# Tuning a minibinder against a Cytophagales glyoxalase

The starting design is a helical, 92-residue minibinder set against a glyoxalase from Cytophagales. Its first helix lies across the target's strands and an adjoining loop, while a later binder loop runs alongside one strand. Nothing here rests on binding measurements; structures and outcomes alike are computed.

Target: MNINIFSNRVQEVCLYSRDLVSAKDFYVDKLGFKVYTYVPGTLLFLKMELCMLLIFNPDKSKVKKELPPHFAEGKQHIAFNVDEERYEDVKQEIINEGIKIIHEEKWPSGLKSFYFNDPEGHVLEFVPPRVWD

Starting design: SVASDYKWVASEILKDVEDESLSVLRDNFGSEDYQKTINLLKEVLREYFKENGIEMDPDIFVKFLIQALADYGEENGDEEIAELAKKAYKEA

The two are predicted to dock like this:
């Protein structure tokens, strides 16, 4: 089977947070993600153009009935794409929201990533799509 | 998937709005105006969402509530609830 013939992107990505109020403040109010669904104490679904970012309270998703339960513990990592010509502007916007850049890396391609934390301590990254070309 | 999570959320919300949702169905049993039934269920959802700080589109979500009501009717042998909910589902 060649998976890339049938699937060429991730449709949904899950993060976990027991404090969805702080998550909503961060992802919606600071970063400007669009809420698709918010159920206090249970879930926060954020709509992106080609992907859904799903934030679950792991205590709720762990005990789902009628569906496969799921959860995670600890600090997770996801990377968002950013057009390379927008990289410095987006990094500055993150800084202007009062968010600390915890690391910046220059790759062999000459392209860069920057990293920061969400309120749960998840490691978020912005990286140009061609960084691995 | 989001759709499966909506089914899960609808079954949880139904526990909180069960009596009101069933009253809507019972009060409109025998009516052919299924859009009226759907609109009344949307109002139940709007009030519940407002009271609980829930942000979601009741136009999208009402279909999942109606499916949960149909399942409720079948599980409890309530043929009238199951039949009305199924017909309302097709109109939603």
């Amino acid at each position: 089977m060649n998976i890339n013939i049938f699937s060429n992107r991730v449709q949904e990505v899950c993060l976990y947070s027991r404090d969805l109020v702080s998550a909503k403040d961060f992802y919606v109010d600071k970063l400007g993600f669009k809420v698709y669904t918010y159920v206090p104490g249970t879930l926060l679904f954020l709509k992106m153009e080609l992907c859904m970012l799903l934030i679950f309270n792991p205590d709720k998703s762990k005990v789902k009935k009628e569906l496969p339960p799921h959860f995670a513990e600890g600090k997770q990592h996801i990377a968002f794409n950013v057009d390379e010509e927008r990289y410095e502007d987006v990094k500055q916007e993150i800084i202007n929201e009062g968010i600390k850049i915890i690391h910046e890396e220059k790759w062999p391609s000459g392209l860069k990533s920057f990293y920061f934390n969400d309120p749960e301590g998840h490691v978020l990254e912005f990286v140009p799509p061609r960084v691995w070309d | 998937s989001v759709a499966s999570d909506y089914k899960w959320v609808a079954s949880e919300i139904l526990k909180d709005v069960e009596d009101e949702s069933l009253s809507v169905l019972r009060d409109n049993f025998g009516s052919e105006d299924y859009q009226k039934t759907i609109n009344l269920l949307k109002e139940v959802l709007r009030e519940y969402f407002k009271e609980n700080g829930i942000e979601m589109d009741p136009d999208i979500f009402v279909k999942f509530l109606i499916q949960a009501l149909a399942d409720y009717g079948e599980e409890n042998g309530d043929e009238e609830i199951a039949e009305l909910a199924k017909k309302a589902y097709k109109e939603a």

Each variant makes replacements in the incumbent, the best binder so far, and is compared with it.

## 1. Position 2

Problem: Val2, in the binder's first helix, packs against the target's Tyr36, Phe45 and Met52, and its backbone hydrogen-bonds to target Glu12. What does Val2 to Ile do?

Solution: Computed binding is essentially unchanged, so the incumbent stays. Isoleucine keeps those contacts and reaches target Leu54, suggesting that this hydrophobic patch accommodates either side chain.

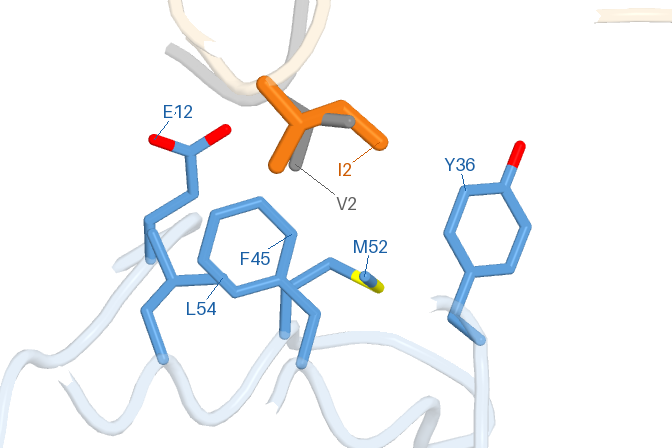
Val2 to Ile near target Tyr36, Phe45, Met52 and Leu54, with the old side chain gray, the new one orange and target residues blue. Throughout, dashed lines are the polar contacts of just the one model drawn; the text goes by what most predictions agree on, which may be fewer bonds.

## 2. Positions 54 and 55

Problem: In the binder's loop, Ile54 rests on target Val39. Glu55 forms a salt bridge with target Lys24, and meets target Tyr38 through packing and backbone hydrogen bonding. How do Ile54 to Leu and Glu55 to Tyr fare?

Solution: The pair is expected to reduce affinity sharply. No reliable binding arrangement emerges. Tyrosine cannot form the salt bridge, but either replacement could be responsible.

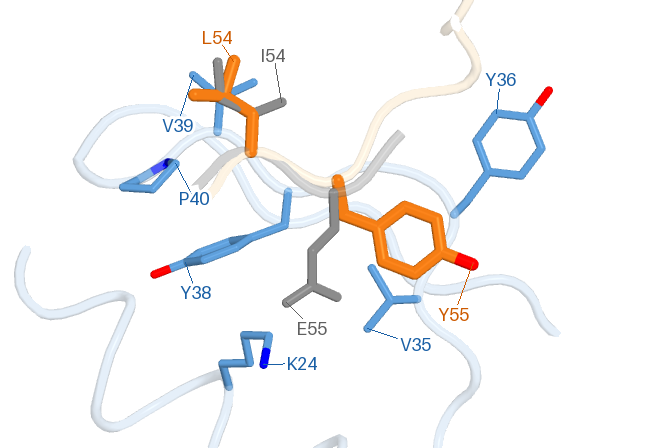
Ile54 to Leu and Glu55 to Tyr near target Lys24, Tyr38 and Val39.

## 3. Positions 54 and 55

Problem: With the same loop facing target Lys24, Tyr38 and Val39, what about Ile54 to Ser and Glu55 to Phe?

Solution: This variant is a poorer predicted binder. The pose shifts: Ser54 hydrogen-bonds to the backbone of target Tyr38, while Phe55 lies on target Lys34 and Val35 and pairs backbones with target Tyr36. These contacts apparently cannot make up for the original ones.

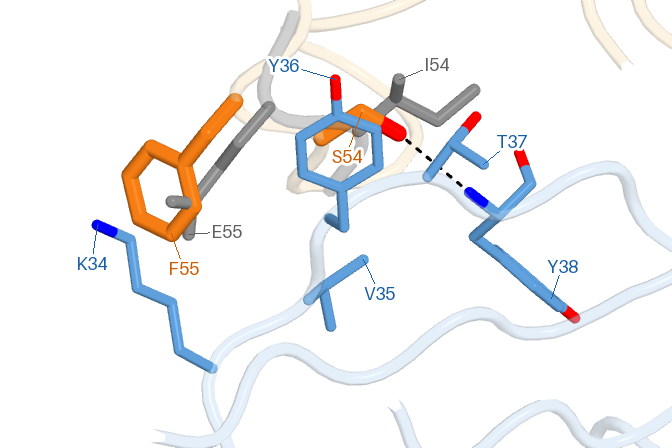
Ile54 to Ser and Glu55 to Phe near target Lys34, Val35, Tyr36 and Tyr38, with the old binder overlaid on the new pose.

## 4. Position 55

Problem: Binder Glu55 pairs with target Lys24 and lies along target Tyr38. What follows from Glu55 to Lys?

Solution: Computed binding goes down. The Tyr38 contacts survive but the salt bridge disappears, which suggests that the negative charge matters in itself.

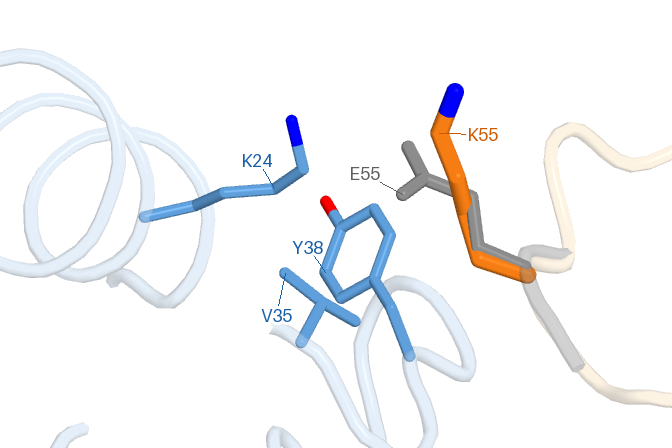
Glu55 to Lys near target Lys24, Val35 and Tyr38.

## 5. Positions 4 and 5

Problem: Binder Ser4 touches target Leu67, while Asp5 lies against target Phe45 and Phe56 and salt-bridges to target Lys64. What do Ser4 to Pro and Asp5 to Val bring?

Solution: The combination is computed to be unfavorable, despite new contacts farther along the helix. Pro4 still touches Leu67, but Val5 keeps only Phe45, and binder Val2 loses part of its hold. The missing polar link to Lys64 may contribute, as may proline's backbone constraints.

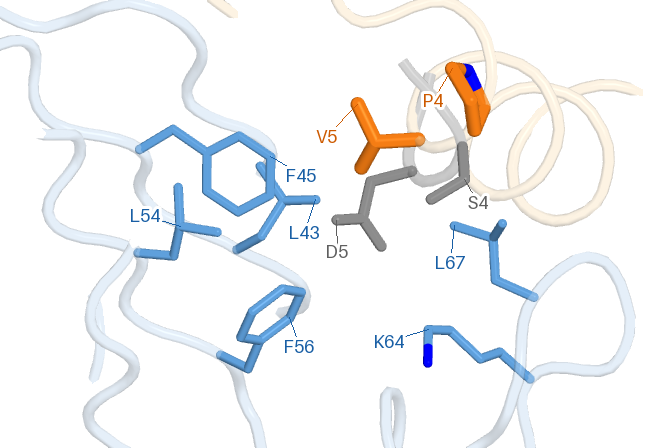
Ser4 to Pro and Asp5 to Val near target Phe45, Phe56, Lys64 and Leu67.

## 6. Positions 5, 53 and 55

Problem: Binder Asp5 and Glu55 pair with target Lys64 and Lys24, and Gly53 grazes target Tyr38 and Pro40. How do Asp5 to Val, Gly53 to Glu and Glu55 to Asp combine?

Solution: The result is expected to be a much weaker binder, with no dependable pose. Valine removes a charge, aspartate has less reach, and losing glycine may strain the loop, but these effects cannot be separated.

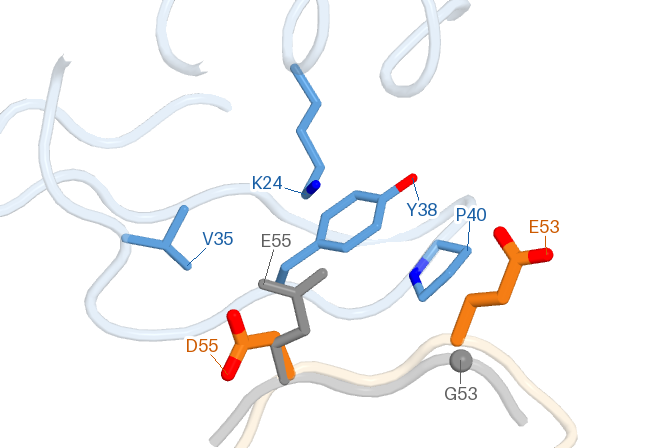
Gly53 to Glu and Glu55 to Asp near target Lys24, Tyr38 and Pro40.

## 7. Position 6

Problem: Binder Tyr6 lies against target Tyr36 and Thr37, hydrogen-bonding to the latter. What is the effect of Tyr6 to Lys?

Solution: It is expected to reduce affinity. Lysine only brushes Tyr36 and leaves Thr37 altogether. A flexible, charged chain probably substitutes poorly for a ring that both packs and hydrogen-bonds.

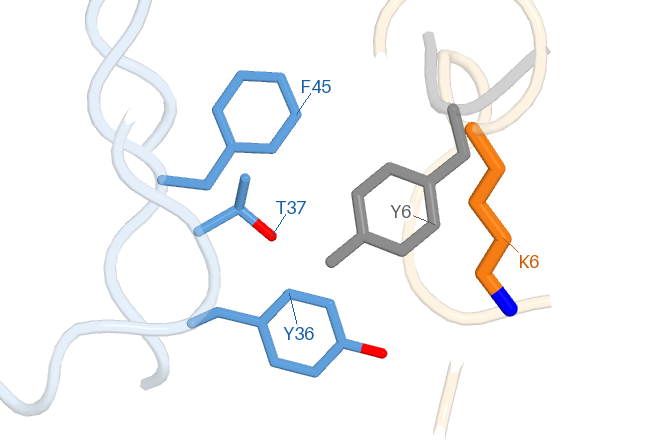
Tyr6 to Lys near target Tyr36, Thr37 and Phe45.

## 8. Position 88

Problem: Ala88, in the binder's fourth helix, has no lasting target contact. Does Ala88 to Leu matter?

Solution: The replacement is computed to be neutral and is not kept. Leucine likewise stays clear of the target.

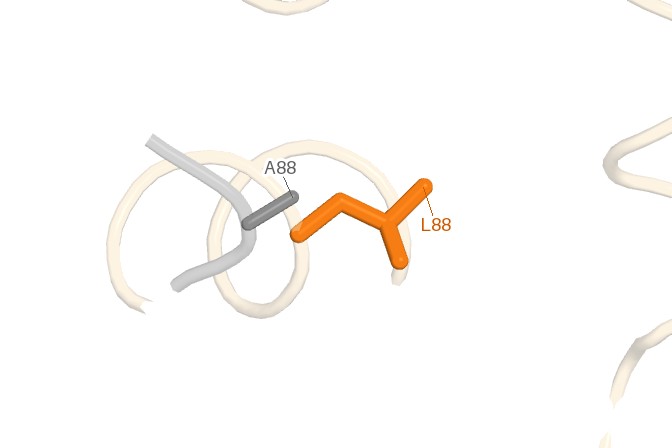
Ala88 to Leu, with no target residue near enough to draw.

## 9. Position 1

Problem: Ser1, at the binder's tip, skims target Glu12. What comes of Ser1 to Gly?

Solution: Computed binding holds about level, and the incumbent remains. Glycine only skims target Glu12 and Leu67, so the serine side chain probably contributes little.

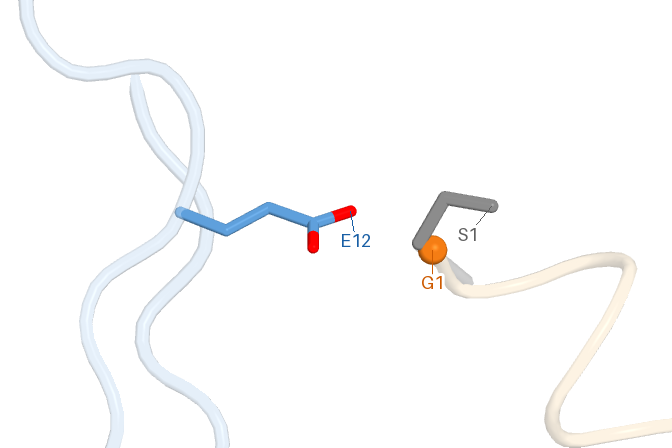
Ser1 to Gly near target Glu12.

## 10. Positions 9 and 55

Problem: Binder Val9 sits just within reach of target Val39 and Leu43, and Glu55 engages target Lys24 and Tyr38. What happens with Val9 to Phe and Glu55 to Lys?

Solution: This is a poorer predicted binder. Phe9 packs against Val39, but Lys55 retains only backbone bonding to Tyr38. Since Lys55 is unfavorable alone, it could account for the result, leaving phenylalanine's effect uncertain.

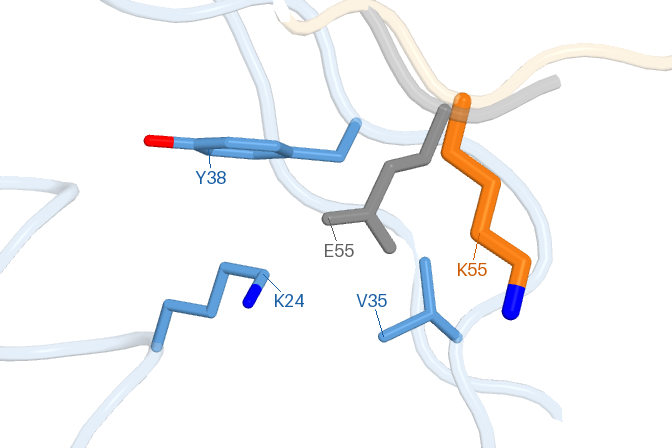
Glu55 to Lys near target Lys24, Val35 and Tyr38.

## 11. Positions 11 and 36

Problem: Neither Ser11 in the binder's first helix nor Lys36 in its second makes steady target contact. What do Ser11 to Lys and Lys36 to Glu do?

Solution: Computed binding goes up, and this variant becomes the incumbent. Lys11 packs against the target's loop residue Glu66 and forms a salt bridge with it, while binder Glu36 stays off the interface. The charge pair is a plausible cause, though neither replacement is tested alone.

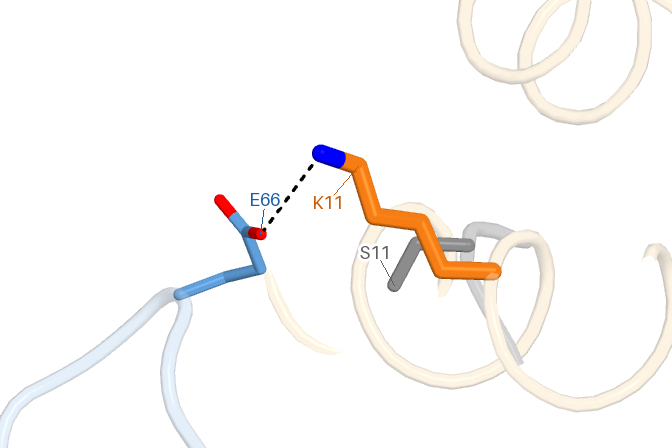
Ser11 to Lys near target Glu66.

## 12. Positions 2, 9 and 88

Problem: Binder Val2 now rests on target Tyr36 and Phe45, Val9 grazes target Val39 and Leu43, and Ala88 is away from the interface. How do Val2 to Ile, Val9 to Leu and Ala88 to Leu fare?

Solution: Together they are expected to enhance affinity, and all are carried forward. Ile2 adds target Met52 and Leu54 and backbone bonding to target Glu12. Leu9 settles against Val39 and Leu43, while Leu88 remains distant. Fuller hydrophobic packing probably helps. Ile2 and Leu88 were each neutral in the starting design, which hints at Leu9 without isolating it.

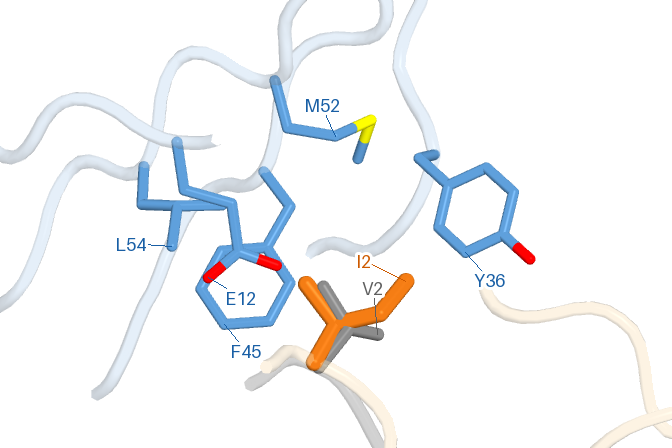
Val2 to Ile near target Tyr36, Phe45, Met52 and Leu54.

## 13. Position 5

Problem: Binder Asp5 touches target Phe45 and Phe56 and pairs with target Lys64. What does Asp5 to Asn change?

Solution: Predicted affinity stays about the same, so aspartate remains. Asparagine preserves the packing and hydrogen-bonds to Lys64, suggesting that a neutral polar partner suffices.

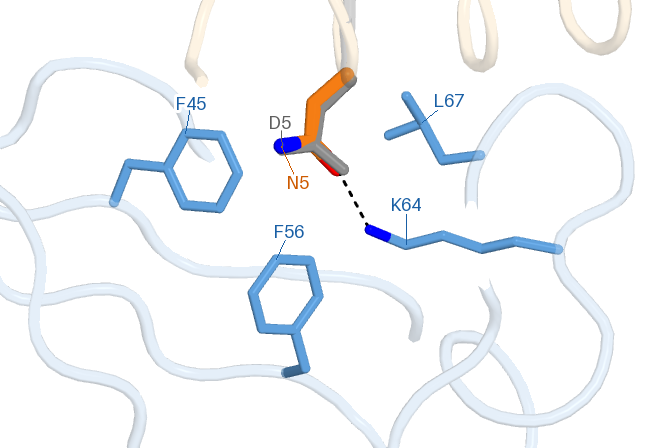
Asp5 to Asn near target Phe45, Phe56 and Lys64.

## 14. Positions 1 and 2

Problem: Binder Ser1 skims target Glu12, and Ile2 covers target Tyr36, Phe45, Met52 and Leu54. What about Ser1 to Ala and Ile2 to Gln?

Solution: Computed binding goes down steeply. Ala1 stays peripheral, while Gln2 packs against and hydrogen-bonds to Tyr36 alone. The likelier cause is a polar amide abandoning the hydrophobic patch.

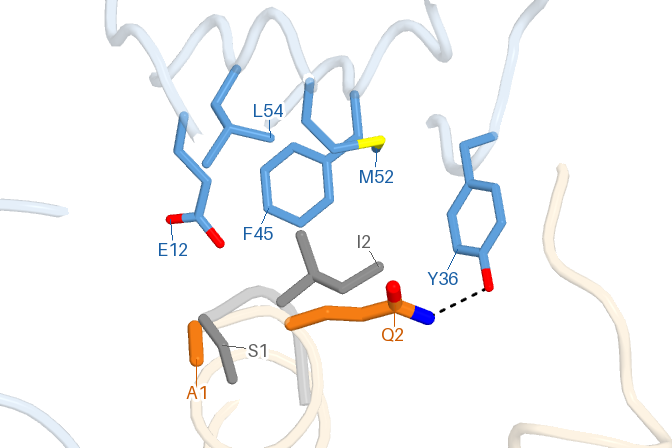
Ser1 to Ala and Ile2 to Gln near target Glu12, Tyr36, Phe45, Met52 and Leu54.

## 15. Position 54

Problem: Binder Ile54 leans on target Val39. What does Ile54 to Ser do alone?

Solution: It is computed to be unfavorable. Serine makes only glancing contact with target Tyr38, Val39 and Pro40. Binder Met56 now reaches Val39, but apparently cannot replace isoleucine's fit.

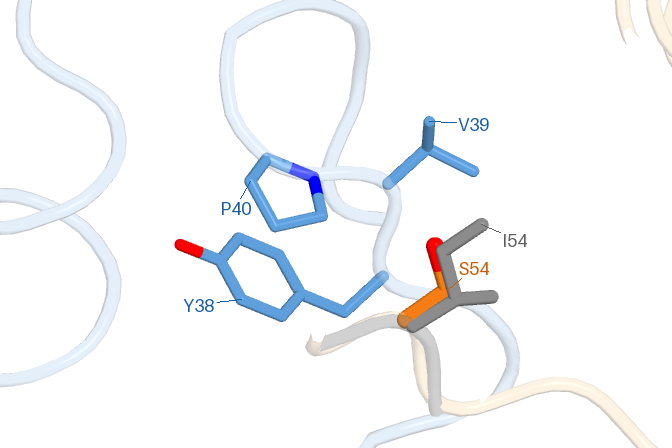
Ile54 to Ser near target Tyr38, Val39 and Pro40.

## 16. Position 13

Problem: Ile13, in the binder's first helix, has no persistent target contact. How does Ile13 to Glu fare?

Solution: The variant is a better predicted binder and takes over as incumbent. Glu13 packs against target Thr42 and Lys60, hydrogen-bonding to the former and salt-bridging to the latter. Binder Trp8 gains target Leu43 and Phe56, and binder Glu12 bonds to the backbone of target Lys65. The new polar anchor may seat the whole helix better.

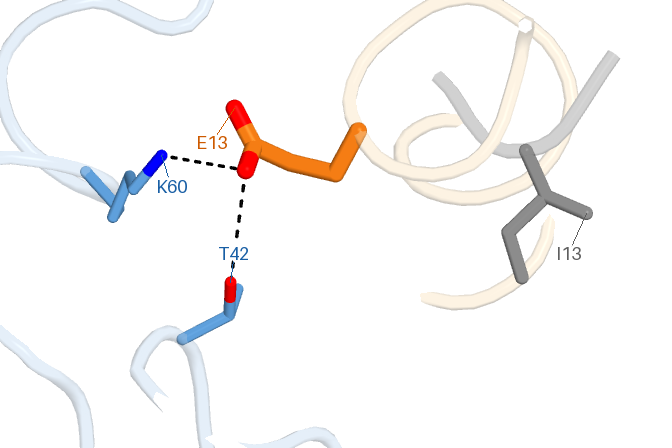
Ile13 to Glu near target Thr42 and Lys60, with the old binder overlaid on the new pose.

## 17. Positions 2, 6 and 53

Problem: Binder Ile2 covers the patch around target Phe45, Tyr6 holds target Thr37, and Gly53 grazes target Tyr38 and Pro40. What follows from Ile2 to Val, Tyr6 to Ala and Gly53 to Trp?

Solution: The set is expected to reduce affinity greatly. Val2 gives up target Leu54, Ala6 loses steady contact, and Trp53 adds no real packing. Binder Glu12 also releases target Lys65 and Glu66. Losing tyrosine is a reasonable suspect, given the Lys6 result, but the others may share responsibility.

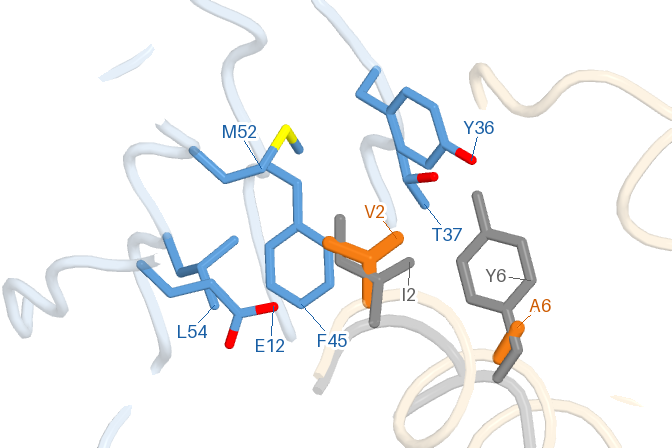
Ile2 to Val and Tyr6 to Ala near target Tyr36, Thr37, Phe45 and Leu54.

## 18. Positions 4 and 13

Problem: Binder Ser4 touches target Leu67, and Glu13 engages target Thr42 and Lys60. What do Ser4 to Met and Glu13 to Tyr bring?

Solution: This is a far poorer predicted binder. Met4 keeps Leu67, and Tyr13 hydrogen-bonds to Thr42 and reaches target Val39. However, the Lys60 salt bridge vanishes, and binder Trp8 and Glu12 lose contacts. The missing charge probably matters, although methionine's part is unresolved.

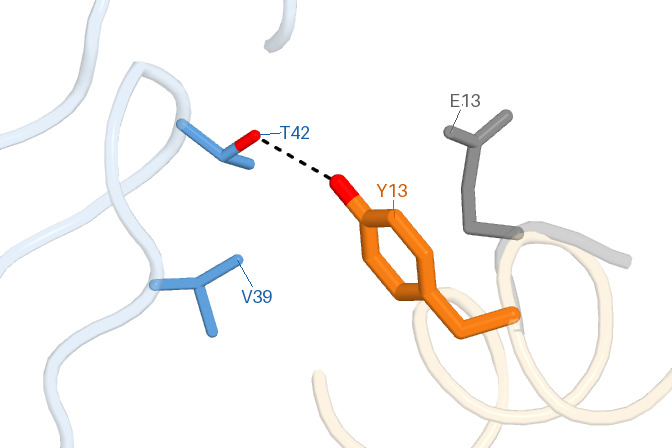
Glu13 to Tyr near target Val39 and Thr42, with the old binder overlaid on the new pose.

## What this target wants

The best design is variant 16, expected to be a much stronger binder than the start, with a confidently modelled interface. It carries Val2 to Ile, Val9 to Leu, Ser11 to Lys, Ile13 to Glu, Lys36 to Glu and Ala88 to Leu.

Final design: SIASDYKWLAKEELKDVEDESLSVLRDNFGSEDYQETINLLKEVLREYFKENGIEMDPDIFVKFLIQALADYGEENGDEEIAELAKKLYKEA

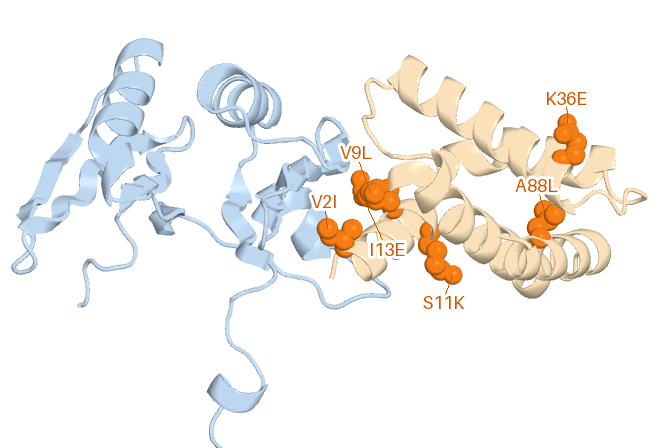
The final complex, with the target pale blue, the binder pale orange and side chains that differ from the start as orange spheres.

The predictions favor a first helix with isoleucine or valine at position 2 for the target's Phe45 patch, tyrosine at 6 for target Thr37, and probably leucine at 9 for target Val39 and Leu43. Binder Trp8 packs broadly, though it is never varied. Around this core, they favor aspartate or asparagine at 5 for target Lys64, glutamate at 13 for target Thr42 and Lys60, and probably lysine at 11 for target Glu66.

In the binder's loop, they favor Ile54 against target Val39 and Glu55 opposite target Lys24. They argue against lysine at 6 or 55 and serine at 54. With less certainty, since these come only in combinations, they also discourage glutamine at 2, valine at 5, tyrosine at 13 and replacing Gly53.